The target is a bacterial FAS1 domain-containing protein.

Target sequence: MKRNLLATMLLTSIAALTACQQDAATDTTAAATAPVEAPATAPQDTTAMDPAMSAEADASAQTENPMVGGAPMFADRDIVTNASTSQDHTTLVAAVQAAGLVDTLKGPGPFTVFAPTNAAFEKLPAGTVDGLLKPEMKDDLTKVLTYHVVPGNVDAAALTQQIQAGGGSAMLKTVQGEELTAKADGGKVTLTDAKGNVATVTTADVRQSNGVIHVIDTVLMP

Starting minibinder sequence: QPYDKKDKKRFFYENMDLFEYFRKNQEIYTEFIILWIKIMTLYKDGENPEKYLKKYKKFLKKNLN

Backbone model:
């Protein structure tokens, strides 16, 4: 689906925006579409990391993530596909399925997911996980799960930079709407949730086709 | 309020290219993702997404050139 076509289809229900869409179509035709997407700005930041280095596509095909939950994590697969192979994330995957978030987290992203292990879920009071998985608790389950999602590609380097810029802490706005407080502690990133629980990132920067996963040892609660 | 899987799929595919467009600005991208996920969730649940679709259309009008 072309960018211009998609934006045109989306905006046809808003006639005023259709004129703006024609400008975007012109940009696509110019293909050399440098325009408001500002190709120079895009490659200088993140694209220099991954896409601006054309050899990066080659290197990405050779570079592998660490093993997670006894499974390889493939950078060319989405968050849900990779997480479904982890033996340490079976509770998380079941929760994502019960909340109906599979298709959402397979979206283009990027998404940053703080993925609690099965051991992290075991720290919750007895019956909490079973309760959240009940169909009548789906709204609450969705809030908990989306609290573990931060829009964008917030890798460990970005977290460290934001923490330093914030004088020792950074606030991360989650998809759920409430924030996480990130700190650096002993060379690892910690996250403090709205209830004061502290999670440690135990495995960082697990690359996905649509984002990044950070494995955490504690479930975050909004 | 007959919202079904086809409405969710249509919304998904019609907006796929906007992820690349908006991700260049973190603040705008954050608002985009929050709205998109909320609408996807409402469609998935068979709920009426019109309140959030209205917010989403305003967001697009403001942020698309």
């Amino acid at each position: 689906m072309k960018r211009n076509l998609l934006a045109t289809m989306l905006l046809t229900s808003i006639a005023a925006l259709t004129a703006c869409q024609q400008d975007a179509a012109t940009d696509t035709t110019a293909a050399a579409t440098a325009p408001v997407e500002a190709p120079a700005t895009a490659p200088q930041d993140t694209t220099a990391m991954d896409p601006a280095m054309s050899a990066e596509a080659d290197a990405s095909a050779q570079t592998e993530n660490p093993m997670v939950g006894g499974a390889p994590m493939f950078a060319d697969r989405d968050i849900v596909t990779n997480a479904s192979t982890s033996q340490d994330h079976t509770t998380l995957v079941a929760a994502v399925q019960a909340a109906g978030l599979v298709d959402t987290l397979k979206g283009p992203g990027p998404f940053t997911v703080f993925a609690p292990t099965n051991a992290a879920f075991e720290k919750l009071p007895a019956g909490t996980v079973d309760g959240l998985l009940k169909p009548e608790m789906k709204d609450d389950l969705t809030k908990v799960l989306t609290y573990h999602v931060v829009p964008g590609n917030v890798d460990a380097a970005a977290l460290t930079q934001q923490i330093q810029a914030g004088g020792g802490s950074a606030m991360l706005k989650t998809v759920q709407g409430e924030e996480l407080t990130a700190k650096a502690d002993g060379g690892k990133v910690t996250l403090t949730d709205a209830k004061g629980n502290v999670a440690t990132v135990t495995t960082a920067d697990v690359r996905q086709s649509n984002g990044v996963i950070h494995v955490i040892d504690t479930v975050l609660m909004p | 309020q007959p919202y079904d899987k086809k409405d969710k799929k249509r919304f998904f595919y019609e907006n796929m290219d906007l992820f690349e467009y908006f991700r260049k600005n973190q603040e705008i991208y954050t608002e985009f993702i929050i709205l998109w996920i909320k609408i996807m969730t409402l469609y998935k649940d068979g709920e009426n997404p019109e309140k959030y679709l209205k917010k989403y259309k305003k967001f697009l009008k403001k942020n698309l050139n």

Every structure and every effect on binding described here is computed rather than measured.

## Candidate 1: Ile34Leu

Ile34Leu underperforms the starting design in silico and is set aside. Ile34, in the binder's second helix, rests against target Val175, whereas the leucine variant cannot be placed reliably on the target. The two side chains are isomers, so branching may matter here, though no dependable structure shows how.

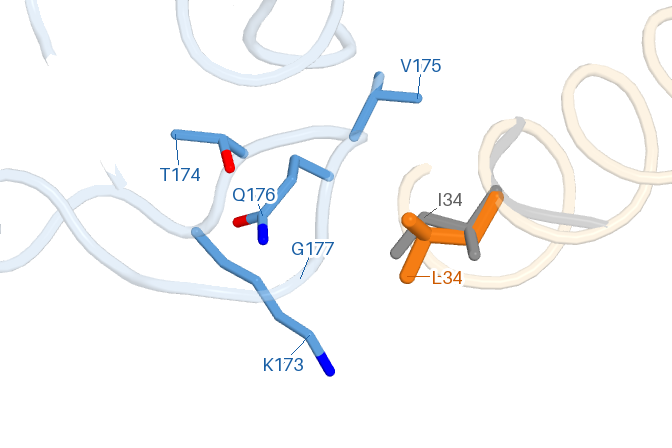
Ile34Leu overlaid on the earlier pose, with the old side chain gray, the new one orange, and target residues including Lys173 and Val175 blue. These views use one predicted model apiece and draw its polar contacts as dashes; the text follows the consensus of the predictions, so the two can differ.

## Candidate 2: Ile37His

The mutation Ile37His is predicted to destabilize the complex, so the starting design remains the current lead. Ile37, a turn further along the second helix, touches target Thr104 and Val175. With histidine, the binding arrangement becomes uncertain. A polar imidazole ring is plausibly a poor partner for the methyl groups of these target residues.

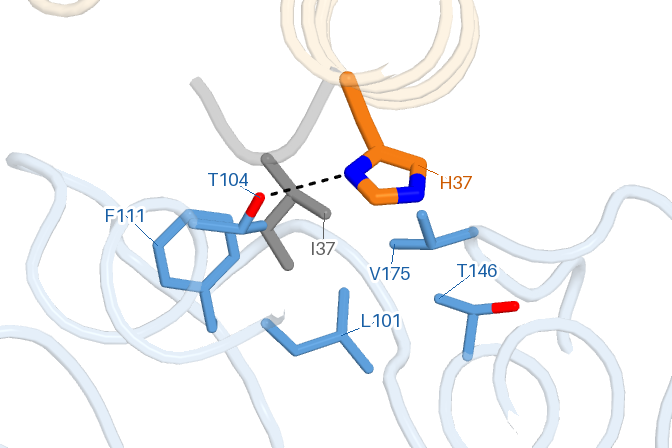
Ile37His among target Leu101, Thr104, Phe111, Thr146 and Val175.

## Candidate 3: Ile33Val

Ile33Val outperforms the starting design in silico by a wide margin and becomes the current lead. Both side chains reach from the second helix to target Phe111 and Pro151, but valine is one carbon smaller. The binder repositions, bringing its Phe19 against target Phe111 and, less favorably, its Glu47 near target Asp139. The smaller side chain may let the surrounding surfaces fit together better.

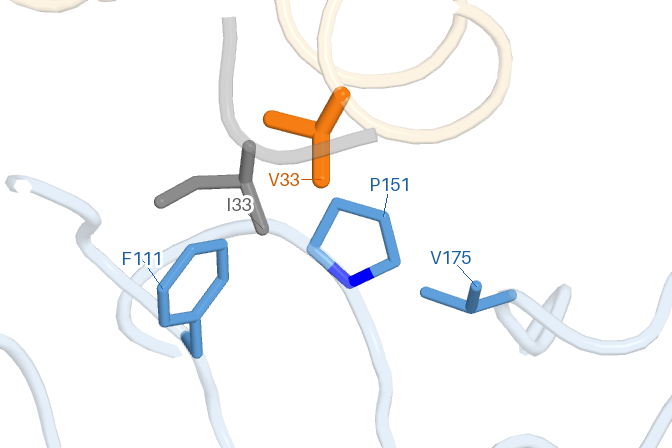
Ile33Val beside target Phe111, Pro151 and Val175.

## Candidate 4: Trp36Tyr

Trp36Tyr is predicted to destabilize the complex severely and is dropped. The tryptophan, on the second helix, lies against target Thr104, while tyrosine finds no lasting partner. The binder also moves, and its Phe12 loses touch with target Gly107. In this setting, the smaller ring seems unable to maintain a contact that helps seat the binder.

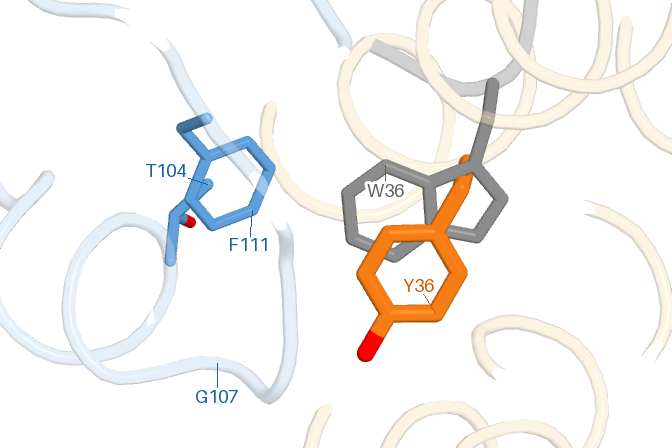
Trp36Tyr with target Thr104, Gly107 and Phe111.

## Candidate 5: Ile37Phe

With Ile37Phe, the candidate outperforms the current lead in silico and takes its place. Phenylalanine keeps the contacts with target Thr104 and Val175 and, as the binder adjusts, also reaches Leu105, Phe111 and Thr146. This largely nonpolar patch appears to suit a hydrophobic ring, although the added contacts need not be the whole cause of the gain.

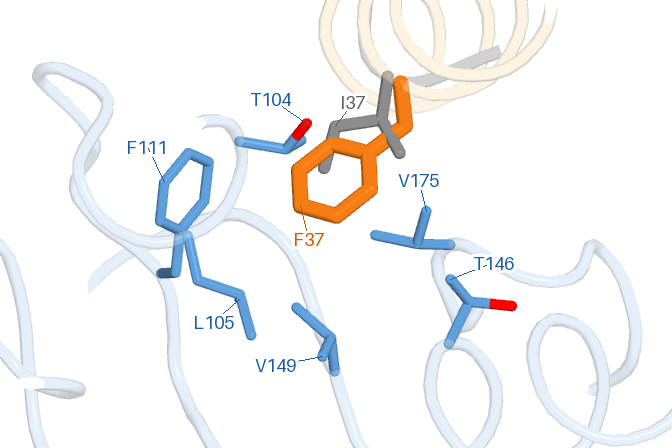
Ile37Phe amid target Thr104, Leu105, Phe111, Thr146, Val149 and Val175.

## Candidate 6: Trp36Tyr beside Phe37

Made next to the binder's new Phe37, Trp36Tyr leaves predicted stability about the same, and tryptophan stays. In a shifted pose, tyrosine now touches target Thr104 and Phe111 and forms a hydrogen bond to the Thr104 backbone. These interactions probably compensate for the lost indole. The effect of a mutation can thus depend heavily on its neighbors.

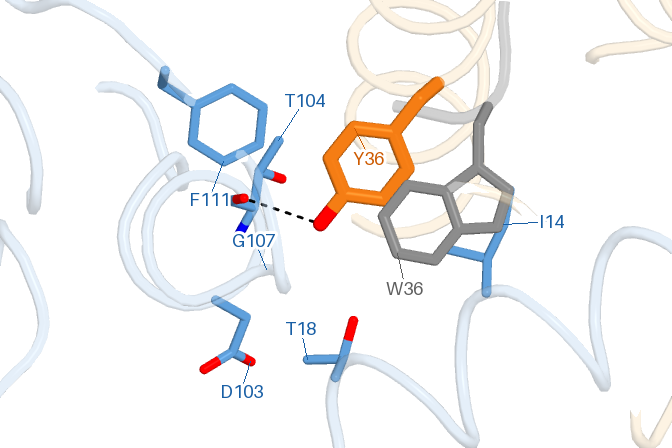
Trp36Tyr near target Thr104, Gly107 and Phe111, with the old binder overlaid on the new pose.

## Candidate 7: Phe19Thr

Phe19Thr greatly underperforms the current lead in silico and is discarded. From the first helix, Phe19 covers target Pro108, Gly109 and Phe111, whereas threonine reaches only Pro108. The binder shifts, so that its Trp36 meets target Pro108, its Phe37 meets target Leu101, and its Asp45 and Glu47 no longer sit close to target Asp139. Apparently none of this repays the loss of a broad aromatic face against the target's loop.

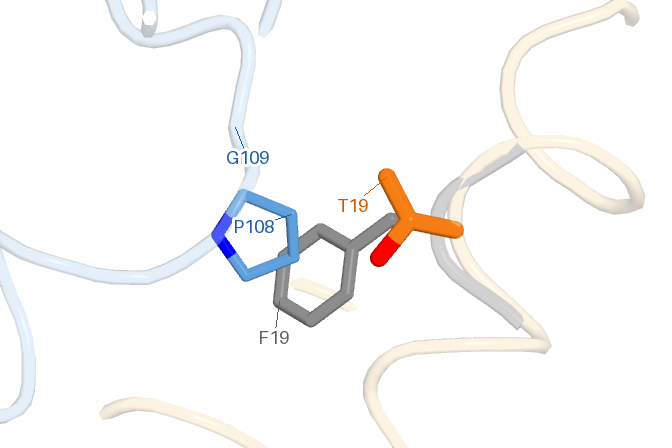
Phe19Thr by target Pro108 and Gly109, with the old binder superimposed on the new pose.

## Candidate 8: Trp36Arg

Introducing Trp36Arg is predicted to destabilize the complex, so the current lead stands. Arginine gives up tryptophan's contact with target Thr104 and makes no persistent one of its own, although the repositioned binder brings its Asp45 against target Lys138. A flexible, charged side chain is probably a poor substitute for a ring resting on the target.

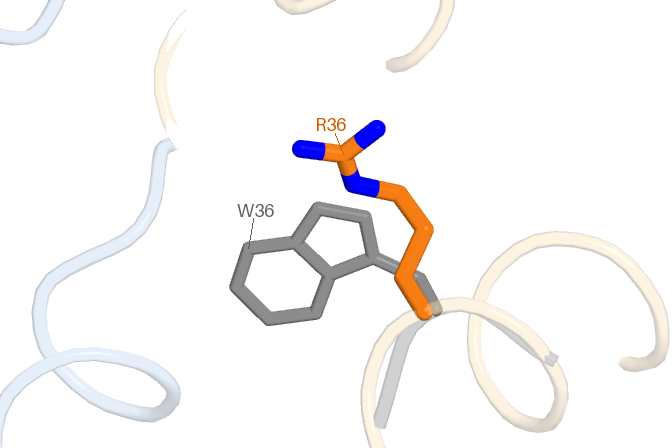
Trp36Arg, with the old binder overlaid on the new pose and no target residue near enough to draw.

## Candidate 9: Lys44Glu

The charge reversal Lys44Glu is predicted to stabilize the complex and is carried forward. Lys44, late in the second helix, touches target Gly100 but sits near the similarly positive target Lys138. Glutamate keeps the Gly100 contact and removes that repulsion, while binder Lys8 gains packing against target Asp103. Glu44 itself lies near the negative Asp103, but the exchange seems favorable on balance.

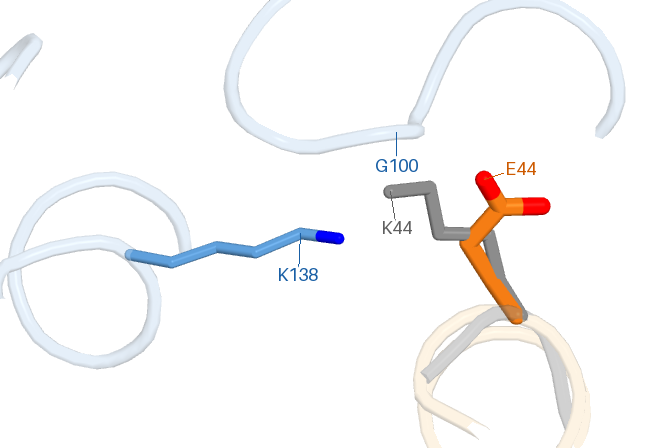
Lys44Glu with target Gly100 and Lys138, the old binder laid over the new pose.

## Candidate 10: Thr41His

Thr41His performs on a par with the current lead in silico and is not adopted. Thr41, in the second helix, only grazes target Leu101 and Thr142. Histidine settles against Thr142 and forms a hydrogen bond to target Asp139. Such a bond may gain little because both partners must give up interactions with water.

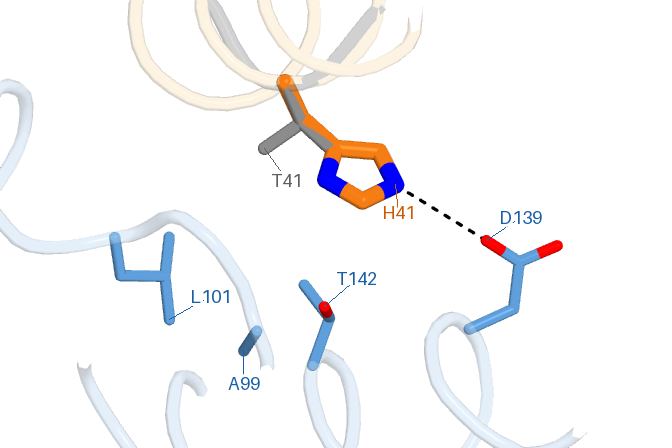
Thr41His among target Ala99, Leu101, Asp139 and Thr142.

## Candidate 11: Asp45Glu

Predicted stability hardly changes with Asp45Glu, and aspartate is retained. Asp45, toward the end of the second helix, forms a salt bridge with target Lys138 but also lies near the negative target Asp139. In a shifted pose, glutamate loses the bridge while still touching Lys138 and remaining close to Asp139. This suggests that the bridge contributes little overall.

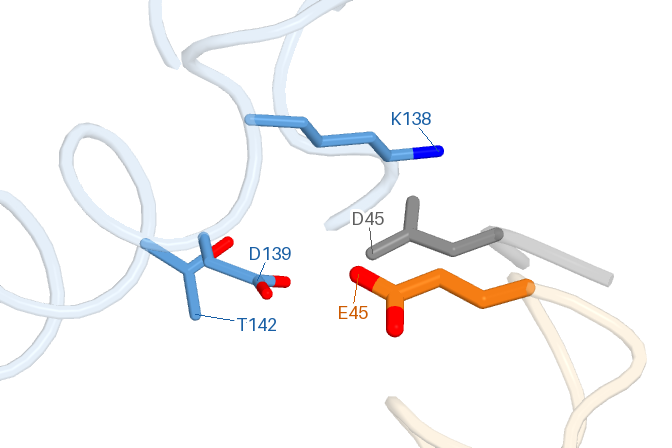
Asp45Glu beside target Lys138, Asp139 and Thr142.

## Candidate 12: Phe37Val

Phe37Val roughly matches the current lead in silico, and phenylalanine is kept. Valine holds on to target Thr104 and Val175 but not Leu105, Phe111 or Thr146, and binder Met40 leaves Thr104 as the pose changes. The contacts do not explain why this costs so little when phenylalanine outperformed isoleucine. Nonpolar character may matter more consistently here than size.

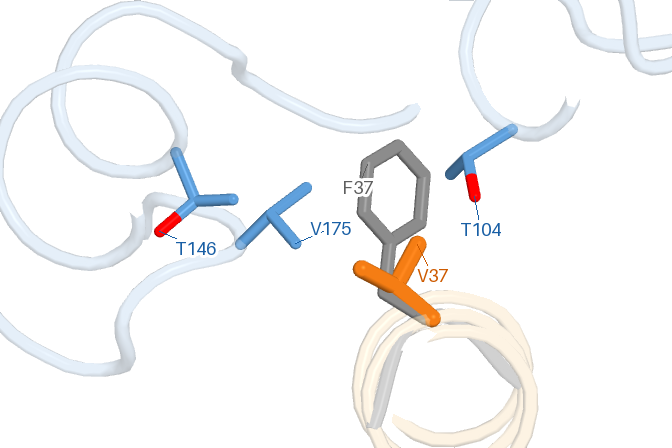
Phe37Val near target Thr104, Thr146 and Val175, with the old binder overlaid on the new pose.

## Candidate 13: Glu14Gln

Glu14Gln is predicted to be about neutral and is not carried forward. Neither side chain at this first-helix position engages the target consistently, which probably explains why the charge is dispensable. Binder Arg23 loses its hydrogen bond to the backbone of target Gly109 without evident cost.

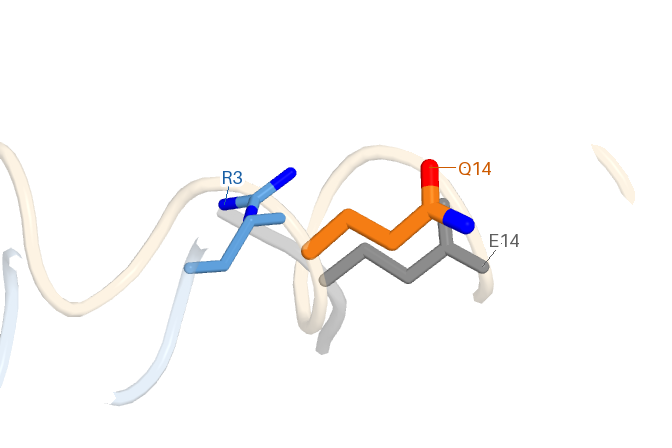
Glu14Gln with target Arg3.

## Candidate 14: Glu14Asp

Shortening the same side chain with Glu14Asp also makes little difference in silico, leaving the current lead in place. The binder moves, but aspartate, like glutamate, has no regular partner on the target. Position 14 appears to lie outside the working interface.

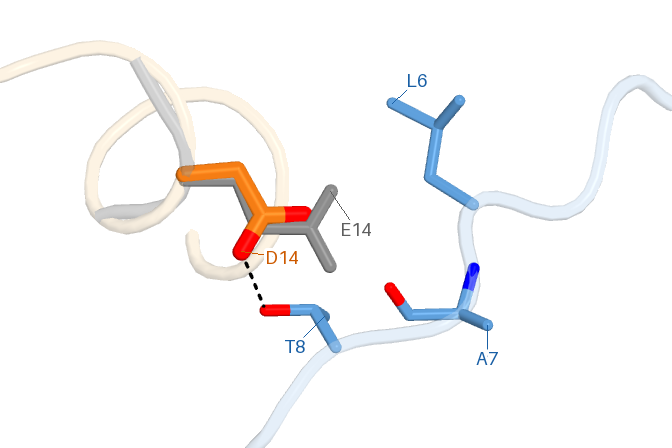
Glu14Asp with target Leu6, Ala7 and Thr8, the old binder superimposed on the new pose.

## Candidate 15: Asp45Trp

Asp45Trp is predicted neither to stabilize nor to destabilize the complex appreciably, so Asp45 remains. With the binder repositioned, tryptophan lies against target Lys138, Asp139 and Thr142 and forms a hydrogen bond to the backbone of target Ala99. Both the salt bridge to Lys138 and the repulsion from Asp139 disappear. Gains and losses may cancel on this polar surface, which offers a large ring little hydrophobic reward.

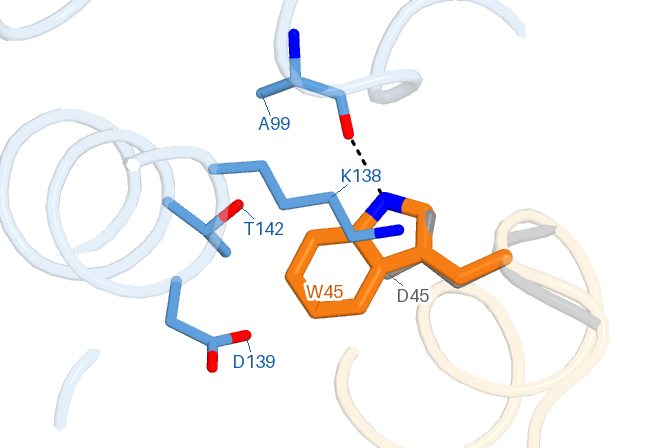
Trp at binder position 45 (Asp45Trp) among target Ala99, Lys138, Asp139 and Thr142, with the old binder overlaid on the new pose.

## Candidate 16: Val33Leu

The Val33Leu candidate underperforms in silico, and valine stays. Leucine retains the contacts with target Phe111 and Pro151 and adds Val175, but the binder shifts and its Arg23 loses the hydrogen bond to target Gly109. Since valine also outperformed isoleucine, extra bulk at position 33 probably disturbs the fit, even when it touches more of the target.

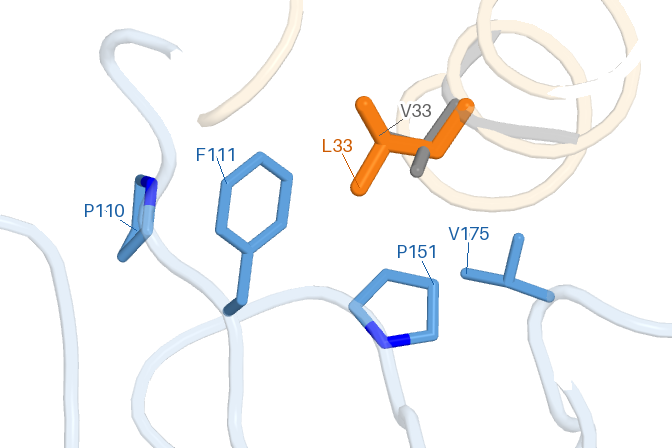
Val33Leu by target Pro110, Phe111, Pro151 and Val175, with the old binder laid over the new pose.

## Candidate 17: Arg23Thr

Arg23Thr comes out about level with the current lead in silico and is not taken up. Arg23, in the first helix, rests on target Pro110 and donates a hydrogen bond to the Gly109 backbone. Threonine preserves only the proline contact. As with Glu14Gln, the hydrogen bond appears expendable.

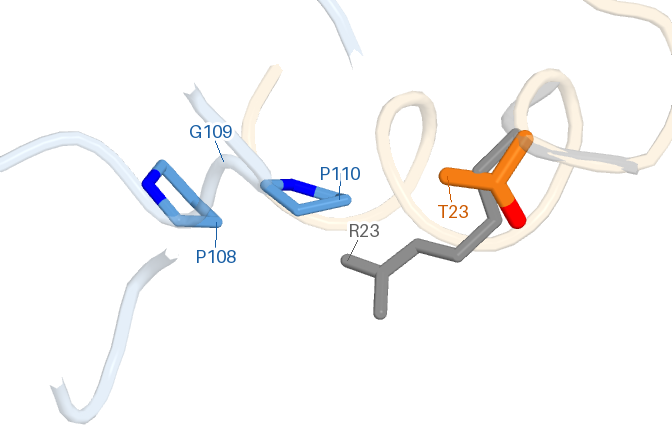
Arg23Thr beside target Pro108, Gly109 and Pro110.

## The resulting design

The best design overall is candidate 9, which combines Ile33Val, Ile37Phe and Lys44Glu. It far outperforms the starting design in silico, and its interface is predicted with confidence.

Final sequence: QPYDKKDKKRFFYENMDLFEYFRKNQEIYTEFVILWFKIMTLYEDGENPEKYLKKYKKFLKKNLN

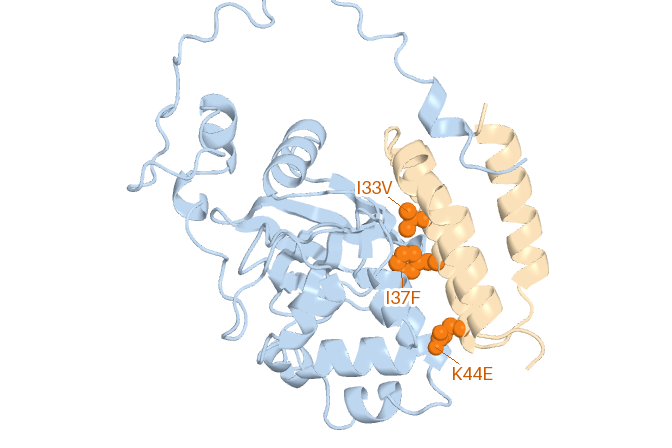
The final complex, with the target pale blue, the binder pale orange, and the side chains changed by Ile33Val, Ile37Phe and Lys44Glu as orange spheres.

The predictions favor a binder whose second helix presents a nonpolar face to target Thr104, Phe111, Pro151 and Val175. On that face they prefer a compact valine at position 33, isoleucine at 34, an aromatic ring at 36 and a hydrophobic residue at 37. Tryptophan is the safer choice at 36, since tyrosine matches it only alongside Phe37. At 37, phenylalanine improves on isoleucine, although valine does about as well in the final background. From the first helix, the large ring of Phe19 is favored against target Pro108, Gly109 and Phe111. At binder position 44, near target Lys138, glutamate is preferred to lysine.

In the binder, the predictions argue against extra bulk at 33, leucine at 34, and polar or charged replacements such as Thr19, Arg36 and His37. Positions 14, 23, 41 and 45 tolerate the mutations tried, and gaining or losing a hydrogen bond or salt bridge there changes little. Predicted binding to this target depends chiefly on well-fitted nonpolar side chains at the center of the interface.